An antibody Fv against an archaeal nucleotide pyrophosphohydrolase

A tryptophan, its broad indole ring set among helices rich in charged residues, was the landmark of this site. It belonged to our target, a nucleotide pyrophosphohydrolase from Archaea. Every structure and binding effect described here was computed, and none was measured.

The target sequence: MDLKYIQEKMKELYYVKDSERGVYATFTWLVEEVGELAEALLSKNKDSLEEELADVLAWTVSVANLVGIDLEEALRKKYHI

The starting heavy and light variable domains: VH: EVQLQQSGAELVKPGASVKLSCTASGFRSIGAYFHWVKQRPEQGLEWIGRILQLNGVTKYDPKFQGKATITADTSSNSAYLQLSSLTSEDTAVYYCSRDGKFIDFAYWGQGTLVTVSA VL: DIQMTQSPSSLSASLGGKVTITCKASQDVQKLVAWYQHKPGKGPRLLIHYASRLAPGIPSRFSGSGSGRDYSFSISNLEPEDIATYYCLQDLTGATFGGGTKLEIK

Computed backbone of the complex, before any changes:
């Protein structure tokens, strides 16, 4: 499973609703999930950590889809990988 | 956890206005919609409209344009439904609902009964 | 406006049995269909979202399926607590509820 596939899958599932909500509202969901990840880290609950890491990634991908950024390409350009 | 608390029952006269409230507690993301839903006695559920908490942008079902006004207050994490020019057709239970992460209409309030009577 | 035609409007079934409820959309709603349980005096309870996904905490005896315009919802192993009215909802464009299905258990 590569990042391109993940972006396409998230677009299929959520882009219509994310686009309707708009990029700034979608970003506030990402910020909330980062806070939930911080709480999971403090609690040291592995199940919560897995879930919140997945959610942070999912919301990041949703933002990328809304702004039309290919994350694999962005990472390749930024980090030379 | 997210809970939605709605204001109490209202008994109002025809031609008046009423303003109902819905306050969310727990989860506090402002990127969510609040929705309002009407249920007349012995009838089904009808979507009235929604408001995006972040920027106050609304959308209404055409049946409720001119009848309903939805507002929100971010500082109190609340949404409001104002109904104008009340008639007997407005007698109903009004529910608020709020989106959760990746799930629309995820949380629901207990409902507020509005009775319009002469 | 997208219309949701829900059938049947009521049904009666035995404990332990299975029921199926359908909704037909007036246009393709891209699986943006949810199913709710509603009991008097309480707010609706989300059961299924995105046509087939169980909501958190909902038992697997509830199920949904469908695509395009045609969606169905089933409850297996009926229990007394399942006495309620059930609604479908599309939220592709605004939101539209189906007319509801009253379930009685005899």
């Amino acid at each position: 499973m590569d990042l391109k596939y993940i972006q396409e899958k998230m677009k299929e599932l959520y882009y219509v609703k994310d686009s309707e909500r708009g990029v700034y509202a979608t970003f506030t969901w990402l910020v909330e999930e980062v806070g939930e990840l911080a709480e999971a880290l403090l609690s040291k609950n592995k199940d919560s950590l897995e879930e919140e890491l997945a959610d942070v990634l999912a919301w990041t991908v949703s933002v990328a889809n809304l702004v039309g950024i290919d994350l694999e390409e962005a990472l390749r350009k930024k980090y030379h990988i | 956890e997210v809970q939605l608390q709605q204001s109490g029952a209202e008994l109002v006269k025809p031609g008046a206005s009423v303003k109902l409230s819905c306050t969310a507690s727990g989860f506090r993301s402002i990127g969510a919609y609040f929705h309002w839903v009407k249920q007349r006695p012995e009838q089904g559920l009808e979507w009235i409209g929604r408001i995006l908490q972040l920027n106050g942008v609304t959308k209404y079902d055409p049946k409720f344009q001119g009848k309903a006004t939805i507002t929100a207050d971010t500082s109190s994490n609340s949404a409001y439904l104002q109904l104008s020019s009340l008639t007997s057709e407005d007698t109903a239970v009004y529910y608020c609902s709020r989106d959760g992460k990746f799930i629309d209409f995820a949380y629901w309030g207990q409902g507020t009964l509005v009775t319009v009577s002469a | 406006d997208i219309q949701m035609t829900q059938s049947p409007s009521s049904l009666s079934a035995s404990l332990g049995g299975k029921v199926t409820i359908t909704c037909k959309a007036s246009q393709d709603v891209q699986k943006l269909v949810a199913w709710y349980q509603h009991k008097p005096g309480k707010g609706p309870r989300l059961l299924i979202h995105y046509a087939s996904r169980l909501a958190p905490g909902i038992p697997s005896r509830f199920s949904g399926s469908g695509s395009g315009r045609d969606y169905s919802f089933s409850i297996s192993n009926l229990e007394p607590e399942d006495i309620a009215t059930y609604y479908c909802l599309q939220d592709l464009t605004g939101a539209t509820f189906g007319g509801g299905t009253k379930l009685e258990i005899k």

Numbering runs sequentially along each chain, without an antibody numbering scheme. At the start, heavy CDR-H1 lay against that tryptophan, target Trp29, while CDR-H3 reached toward target Tyr14 and Trp59 and the light chain covered target Leu13 to Lys17. Each round mutated the best design so far, the reference, and was compared with it.

Round 1. Light D91Y, in CDR-L3, was predicted to boost binding and became the reference. The aspartate had offered only a backbone hydrogen bond to target Lys17. Tyrosine kept that bond and also packed against the lysine, whose long aliphatic stem may have suited a ring, although contacts changed elsewhere too.

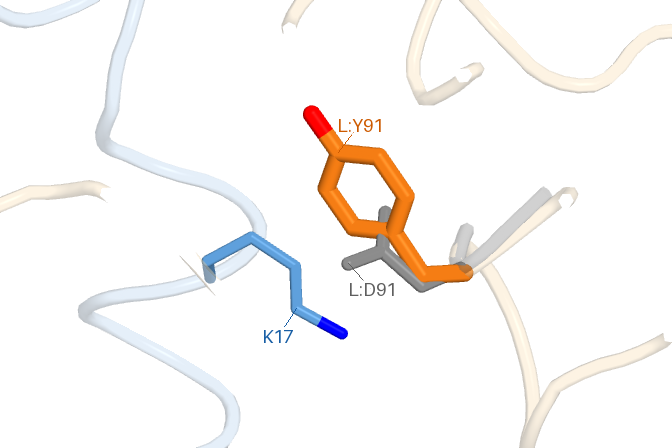
Light D91Y beside target Lys17, with the old side chain gray, the new one orange and target residues blue. Throughout, dashed lines are the polar contacts of just the one model drawn; the text goes by what most predictions agree on, which may be fewer bonds.

Round 2. With heavy F102R, in CDR-H3, predicted affinity increased, and the mutation was carried forward. Phenylalanine had packed against target Met10, Tyr14, Ala58 and Trp59. Arginine still lay against both aromatics, but added a salt bridge to target Asp18 and hydrogen bonds to Ser62 and the Ala58 backbone. This pocket apparently had polar partners that phenylalanine had left unused.

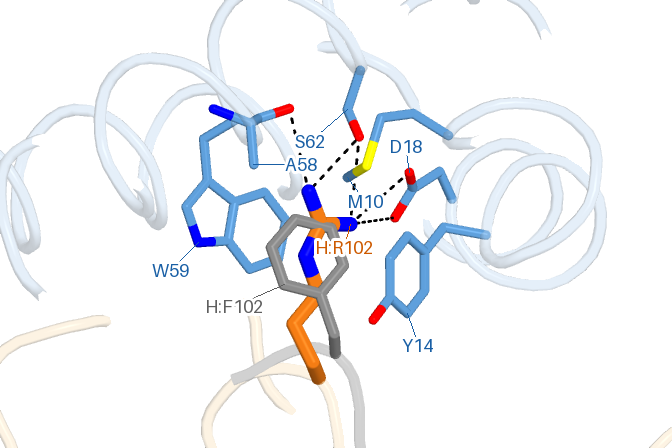
Heavy F102R among target Met10, Tyr14, Asp18, Ala58, Trp59 and Ser62.

Round 3. Light L32F, in CDR-L1, ranked about level with the reference and was not kept. Leucine had touched target Lys17, and the larger ring reached Val16 as well. Light Tyr91 meanwhile stopped packing on Lys17, so one contact may simply have replaced another.

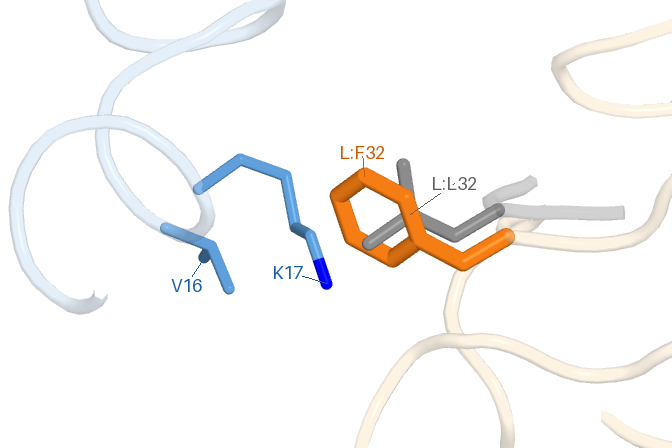
Light L32F beside target Val16 and Lys17.

Round 4. Light T93S left predicted affinity essentially unchanged, and threonine stayed. Neither side chain at this CDR-L3 position made steady contact with the target, so removing a methyl group presumably cost little.

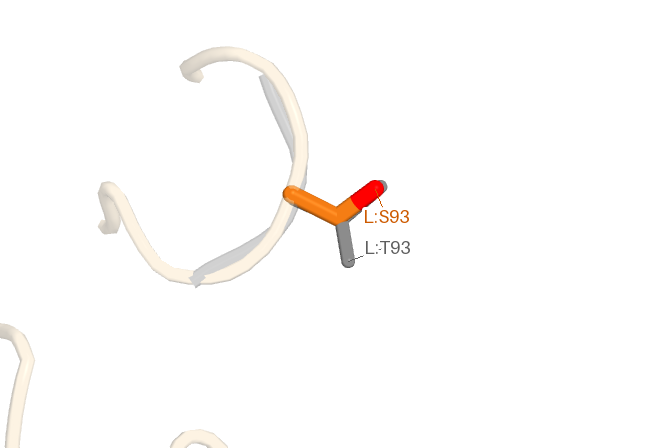
Light T93S, with no target residue close enough to draw.

Round 5. Heavy G31R, in CDR-H1, was predicted to diminish binding sharply and was dropped. Glycine had made backbone hydrogen bonds to target Arg21, Thr28 and Trp29. Arginine retained only the bond to Trp29, though it packed on Thr28, Trp29 and Glu32 and formed a salt bridge with that glutamate. Heavy Ser29 lost its own backbone bond to target Glu32. The likely trouble was bulk where the loop ran close to the helix.

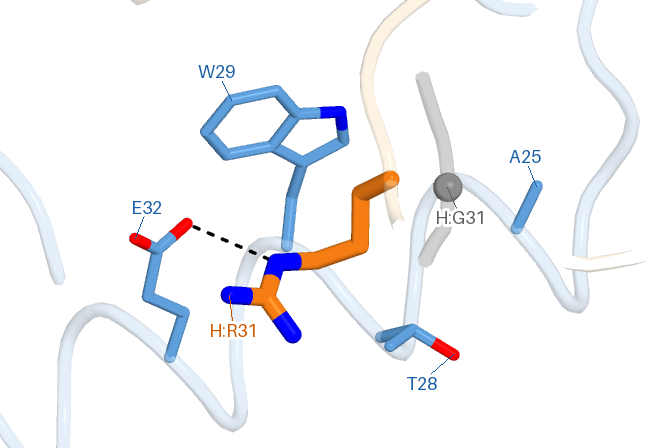
Heavy G31R with target Ala25, Thr28, Trp29 and Glu32.

Round 6. Heavy N55D, in CDR-H2, ranked much the same and was set aside. Neither residue engaged the target steadily. A salt bridge appeared elsewhere, between heavy Asp104 and target Arg21, without evident benefit.

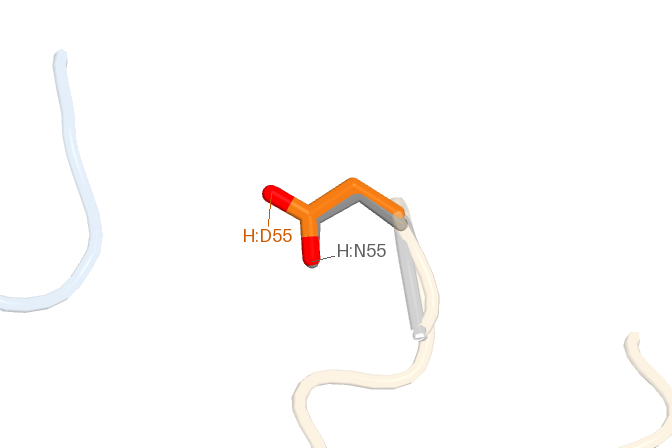
Heavy N55D, with no target residue near enough to show.

Round 7. Heavy G31L was far less likely to bind, by the model, and glycine remained. Leucine packed against target Arg21, Ala25 and Trp29 but gave up the backbone bonds to Thr28 and Trp29. The antibody shifted, and heavy Ser29 lost its hold on target Trp29 and Glu32. Since a charged and a greasy side chain had both fared badly, size seemed the common cause.

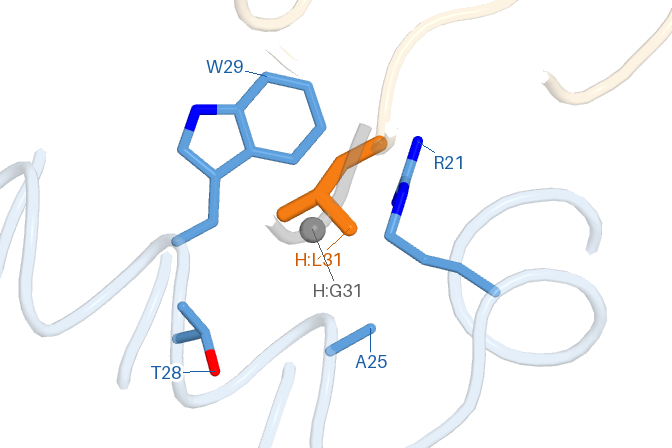
Heavy G31L with target Arg21, Ala25, Thr28 and Trp29.

Round 8. Heavy L52E, G100Q and R102K together ranked far lower and were discarded. In the reference, heavy Leu52 of CDR-H2 had rested on target Ala25, heavy Gly100 of CDR-H3 had grazed target Trp29, and heavy Arg102 had filled its pocket. The model could not place the mutant reliably, so there were no new contacts to interpret and no single mutation to blame.

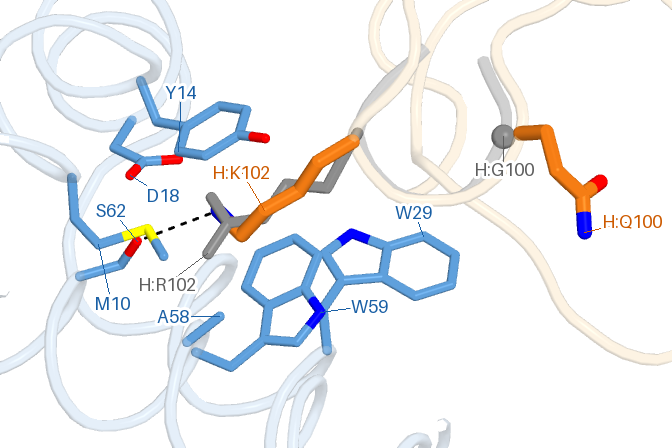
Heavy R102K and G100Q with target Met10, Tyr14, Asp18, Trp29, Ala58, Trp59 and Ser62.

Round 9. For heavy G31A, predicted affinity held steady, and the reference stood. Of glycine's backbone bonds, alanine kept the one to target Trp29, and it nestled against Ala25, Thr28 and Trp29. Heavy Leu52 and Leu54 lost their packing on target Ala25 and Tyr24, respectively. There was apparently room for a methyl group.

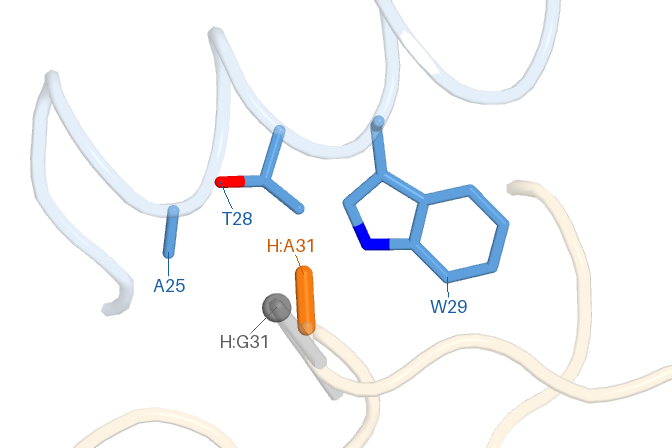
Heavy G31A against target Ala25, Thr28 and Trp29.

Round 10. Light R53N, in CDR-L2, made no appreciable difference to the ranking and was not adopted. Arginine had packed on target Leu13 and hydrogen-bonded to Tyr14, while the shorter asparagine held neither. Those contacts seemed dispensable.

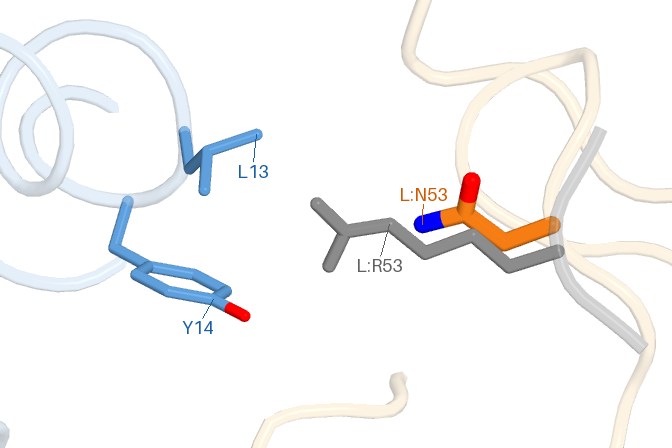
Light R53N near target Leu13 and Tyr14.

Round 11. Heavy Y33H, in CDR-H1, was about as likely to bind, by the model, so tyrosine stayed. Its hydrogen bond to the backbone of target Glu20 disappeared, and histidine only brushed Glu20 and Arg21. The bond probably contributed little.

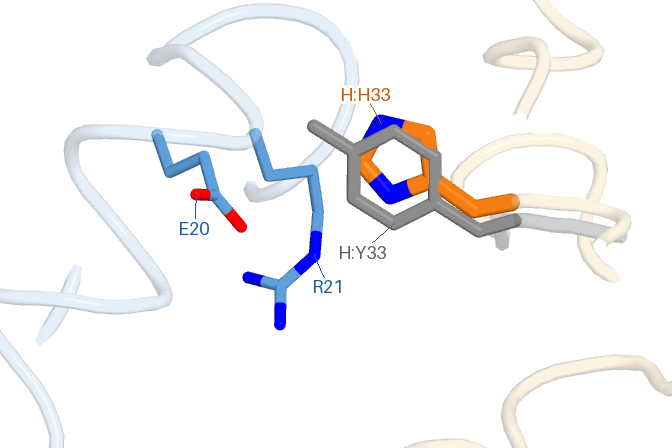
Heavy Y33H near target Glu20 and Arg21.

Round 12. Heavy S29M, also in CDR-H1, ranked alongside the reference without replacing it. Serine had packed on target Trp29 and Glu32, with a backbone bond to the latter. Methionine lost the bond but extended the packing to Thr28, perhaps an even exchange.

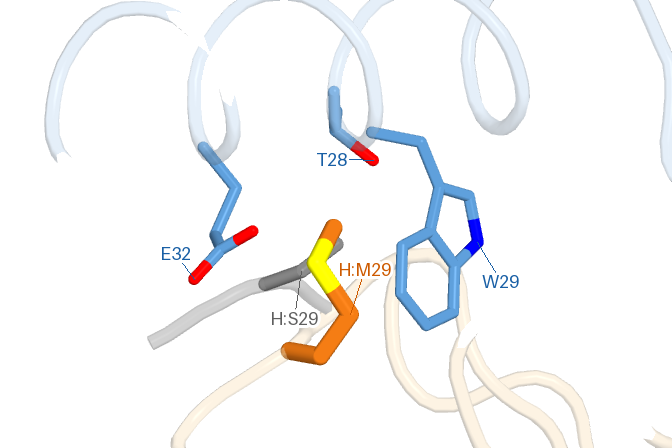
Heavy S29M with target Thr28, Trp29 and Glu32.

Round 13. When heavy S29K and R102M were combined with light L92K, predicted affinity decreased steeply, and none was kept. Heavy Met102 still packed on target Tyr14 and Trp59 but lacked arginine's polar bonds. Heavy Lys29 kept serine's packing without the backbone bond to target Glu32, and light Lys92 lost leucine's faint touch on target Val16, Lys17 and Glu20. The antibody moved, breaking the bonds from heavy Gly31 to target Thr28 and Trp29. Losing arginine plausibly mattered, but its share could not be separated.

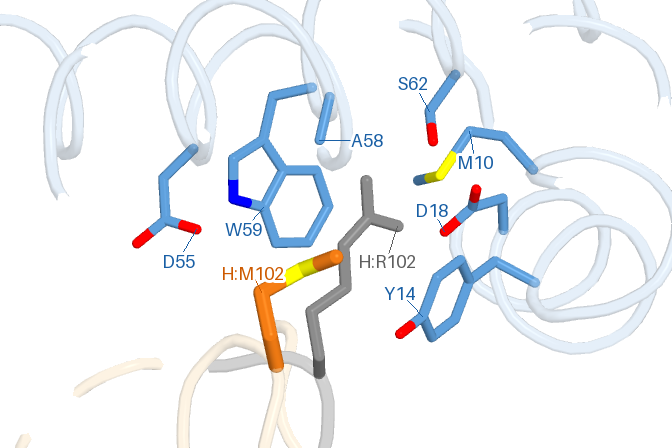
Heavy R102M among target Met10, Tyr14, Asp18, Asp55, Ala58, Trp59 and Ser62.

Round 14. Heavy Y33M was predicted to leave binding about where it was, and it went no further. Like histidine, methionine gave up the bond to the target Glu20 backbone and merely skimmed Glu20 and Arg21. Even the ring appeared optional.

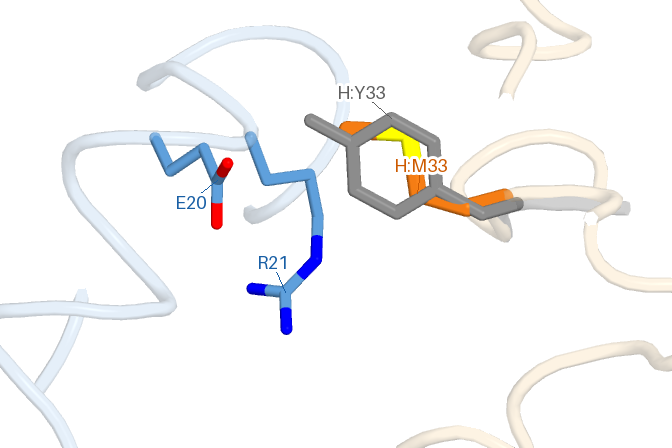
Heavy Y33M near target Glu20 and Arg21.

Round 15. Heavy G31A and R50K with light L32F ranked higher, and all three entered the reference. Heavy Ala31 again sat against target Ala25, Thr28 and Trp29, and light Phe32 covered target Val16 and Lys17. In CDR-H2, heavy Lys50 kept arginine's salt bridge to target Glu20 but not its packing, and remained near the like-charged Lys17. Heavy Leu52 moved from target Ala25 to Arg21. G31A and L32F had each been neutral alone, so the gain could have come from R50K or from the combination; the contacts did not settle which.

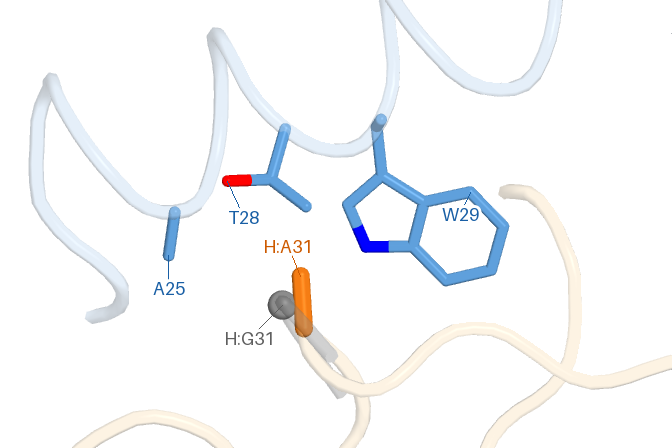
Heavy G31A with target Ala25, Thr28 and Trp29.

Round 16. Heavy R28V and K59N with light Y50S scarcely changed predicted affinity and were left behind. Heavy Arg28 and Lys59 had only skirted target Glu32 and Glu20, respectively, while light Tyr50 of CDR-L2 had packed on target Leu13. None of the replacements made steady contact, suggesting that these positions were peripheral.

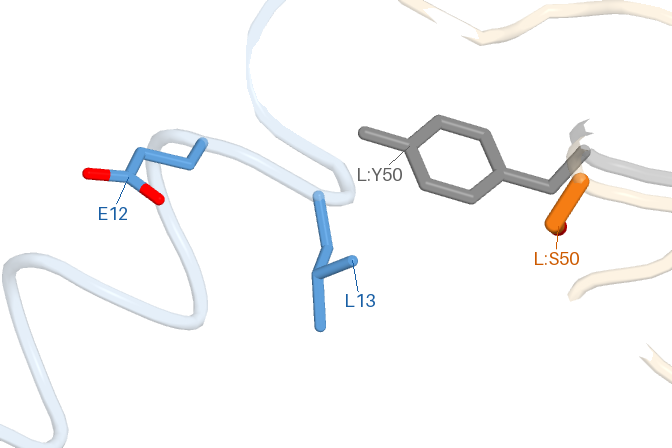
Light Y50S near target Glu12 and Leu13.

Round 17. Heavy K101H, in CDR-H3, ranked about equally, and lysine was retained. Lysine had packed on target Trp29, Glu33 and Asp55 and formed salt bridges with both acids. Histidine kept the packing, lost the bridges, and gained packing and a hydrogen bond with target Trp59, which may have compensated.

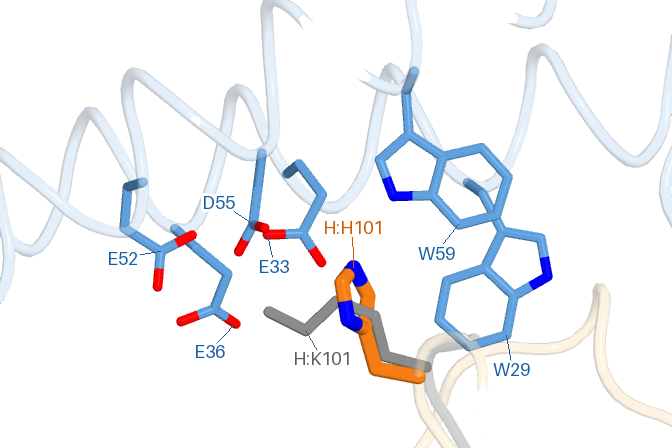
Heavy K101H among target Trp29, Glu33, Glu36, Glu52, Asp55 and Trp59.

Round 18. Heavy R102Y was predicted to diminish binding, and arginine stayed. Tyrosine packed on target Met10, Tyr14, Ala58 and Trp59 and hydrogen-bonded to Ser62 and the backbones of Ala58 and Trp59. It could not, however, form the salt bridge to Asp18. With phenylalanine also ranking below arginine, that charge pairing seemed the likeliest difference.

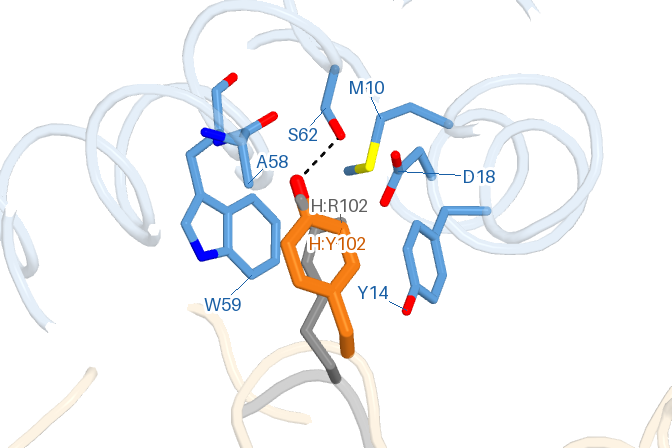
Heavy R102Y among target Met10, Tyr14, Asp18, Ala58, Trp59 and Ser62.

The best design was therefore that of round 15, carrying heavy G31A, R50K and F102R with light L32F and D91Y. It ranked far higher than the start, and its interface was modelled with confidence.

The final sequences: VH: EVQLQQSGAELVKPGASVKLSCTASGFRSIAAYFHWVKQRPEQGLEWIGKILQLNGVTKYDPKFQGKATITADTSSNSAYLQLSSLTSEDTAVYYCSRDGKRIDFAYWGQGTLVTVSA VL: DIQMTQSPSSLSASLGGKVTITCKASQDVQKFVAWYQHKPGKGPRLLIHYASRLAPGIPSRFSGSGSGRDYSFSISNLEPEDIATYYCLQYLTGATFGGGTKLEIK

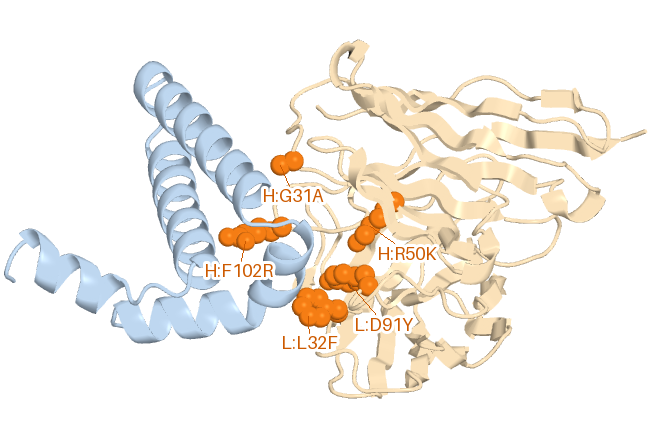
The final complex, with the target pale blue, the binder pale orange and side chains that differ from the start as orange spheres.

What, then, did this target want? The predictions favored arginine at heavy 102, lying against target Tyr14 and Trp59 while pairing with Asp18. They favored glycine or alanine at heavy 31, keeping the backbone close to target Trp29, and either lysine or histidine at heavy 101, facing target Glu33 and Asp55. Around target Lys17 they preferred tyrosine to aspartate at light 91. Lysine at heavy 50, paired with target Glu20, and phenylalanine at light 32 were favored only as a set with heavy Ala31. Heavy 33 and 55 and light 53 and 93 tolerated the changes tried. By the model, the things to avoid were bulk at heavy 31, even when it brought a salt bridge, and trading the arginine at heavy 102 for an uncharged ring.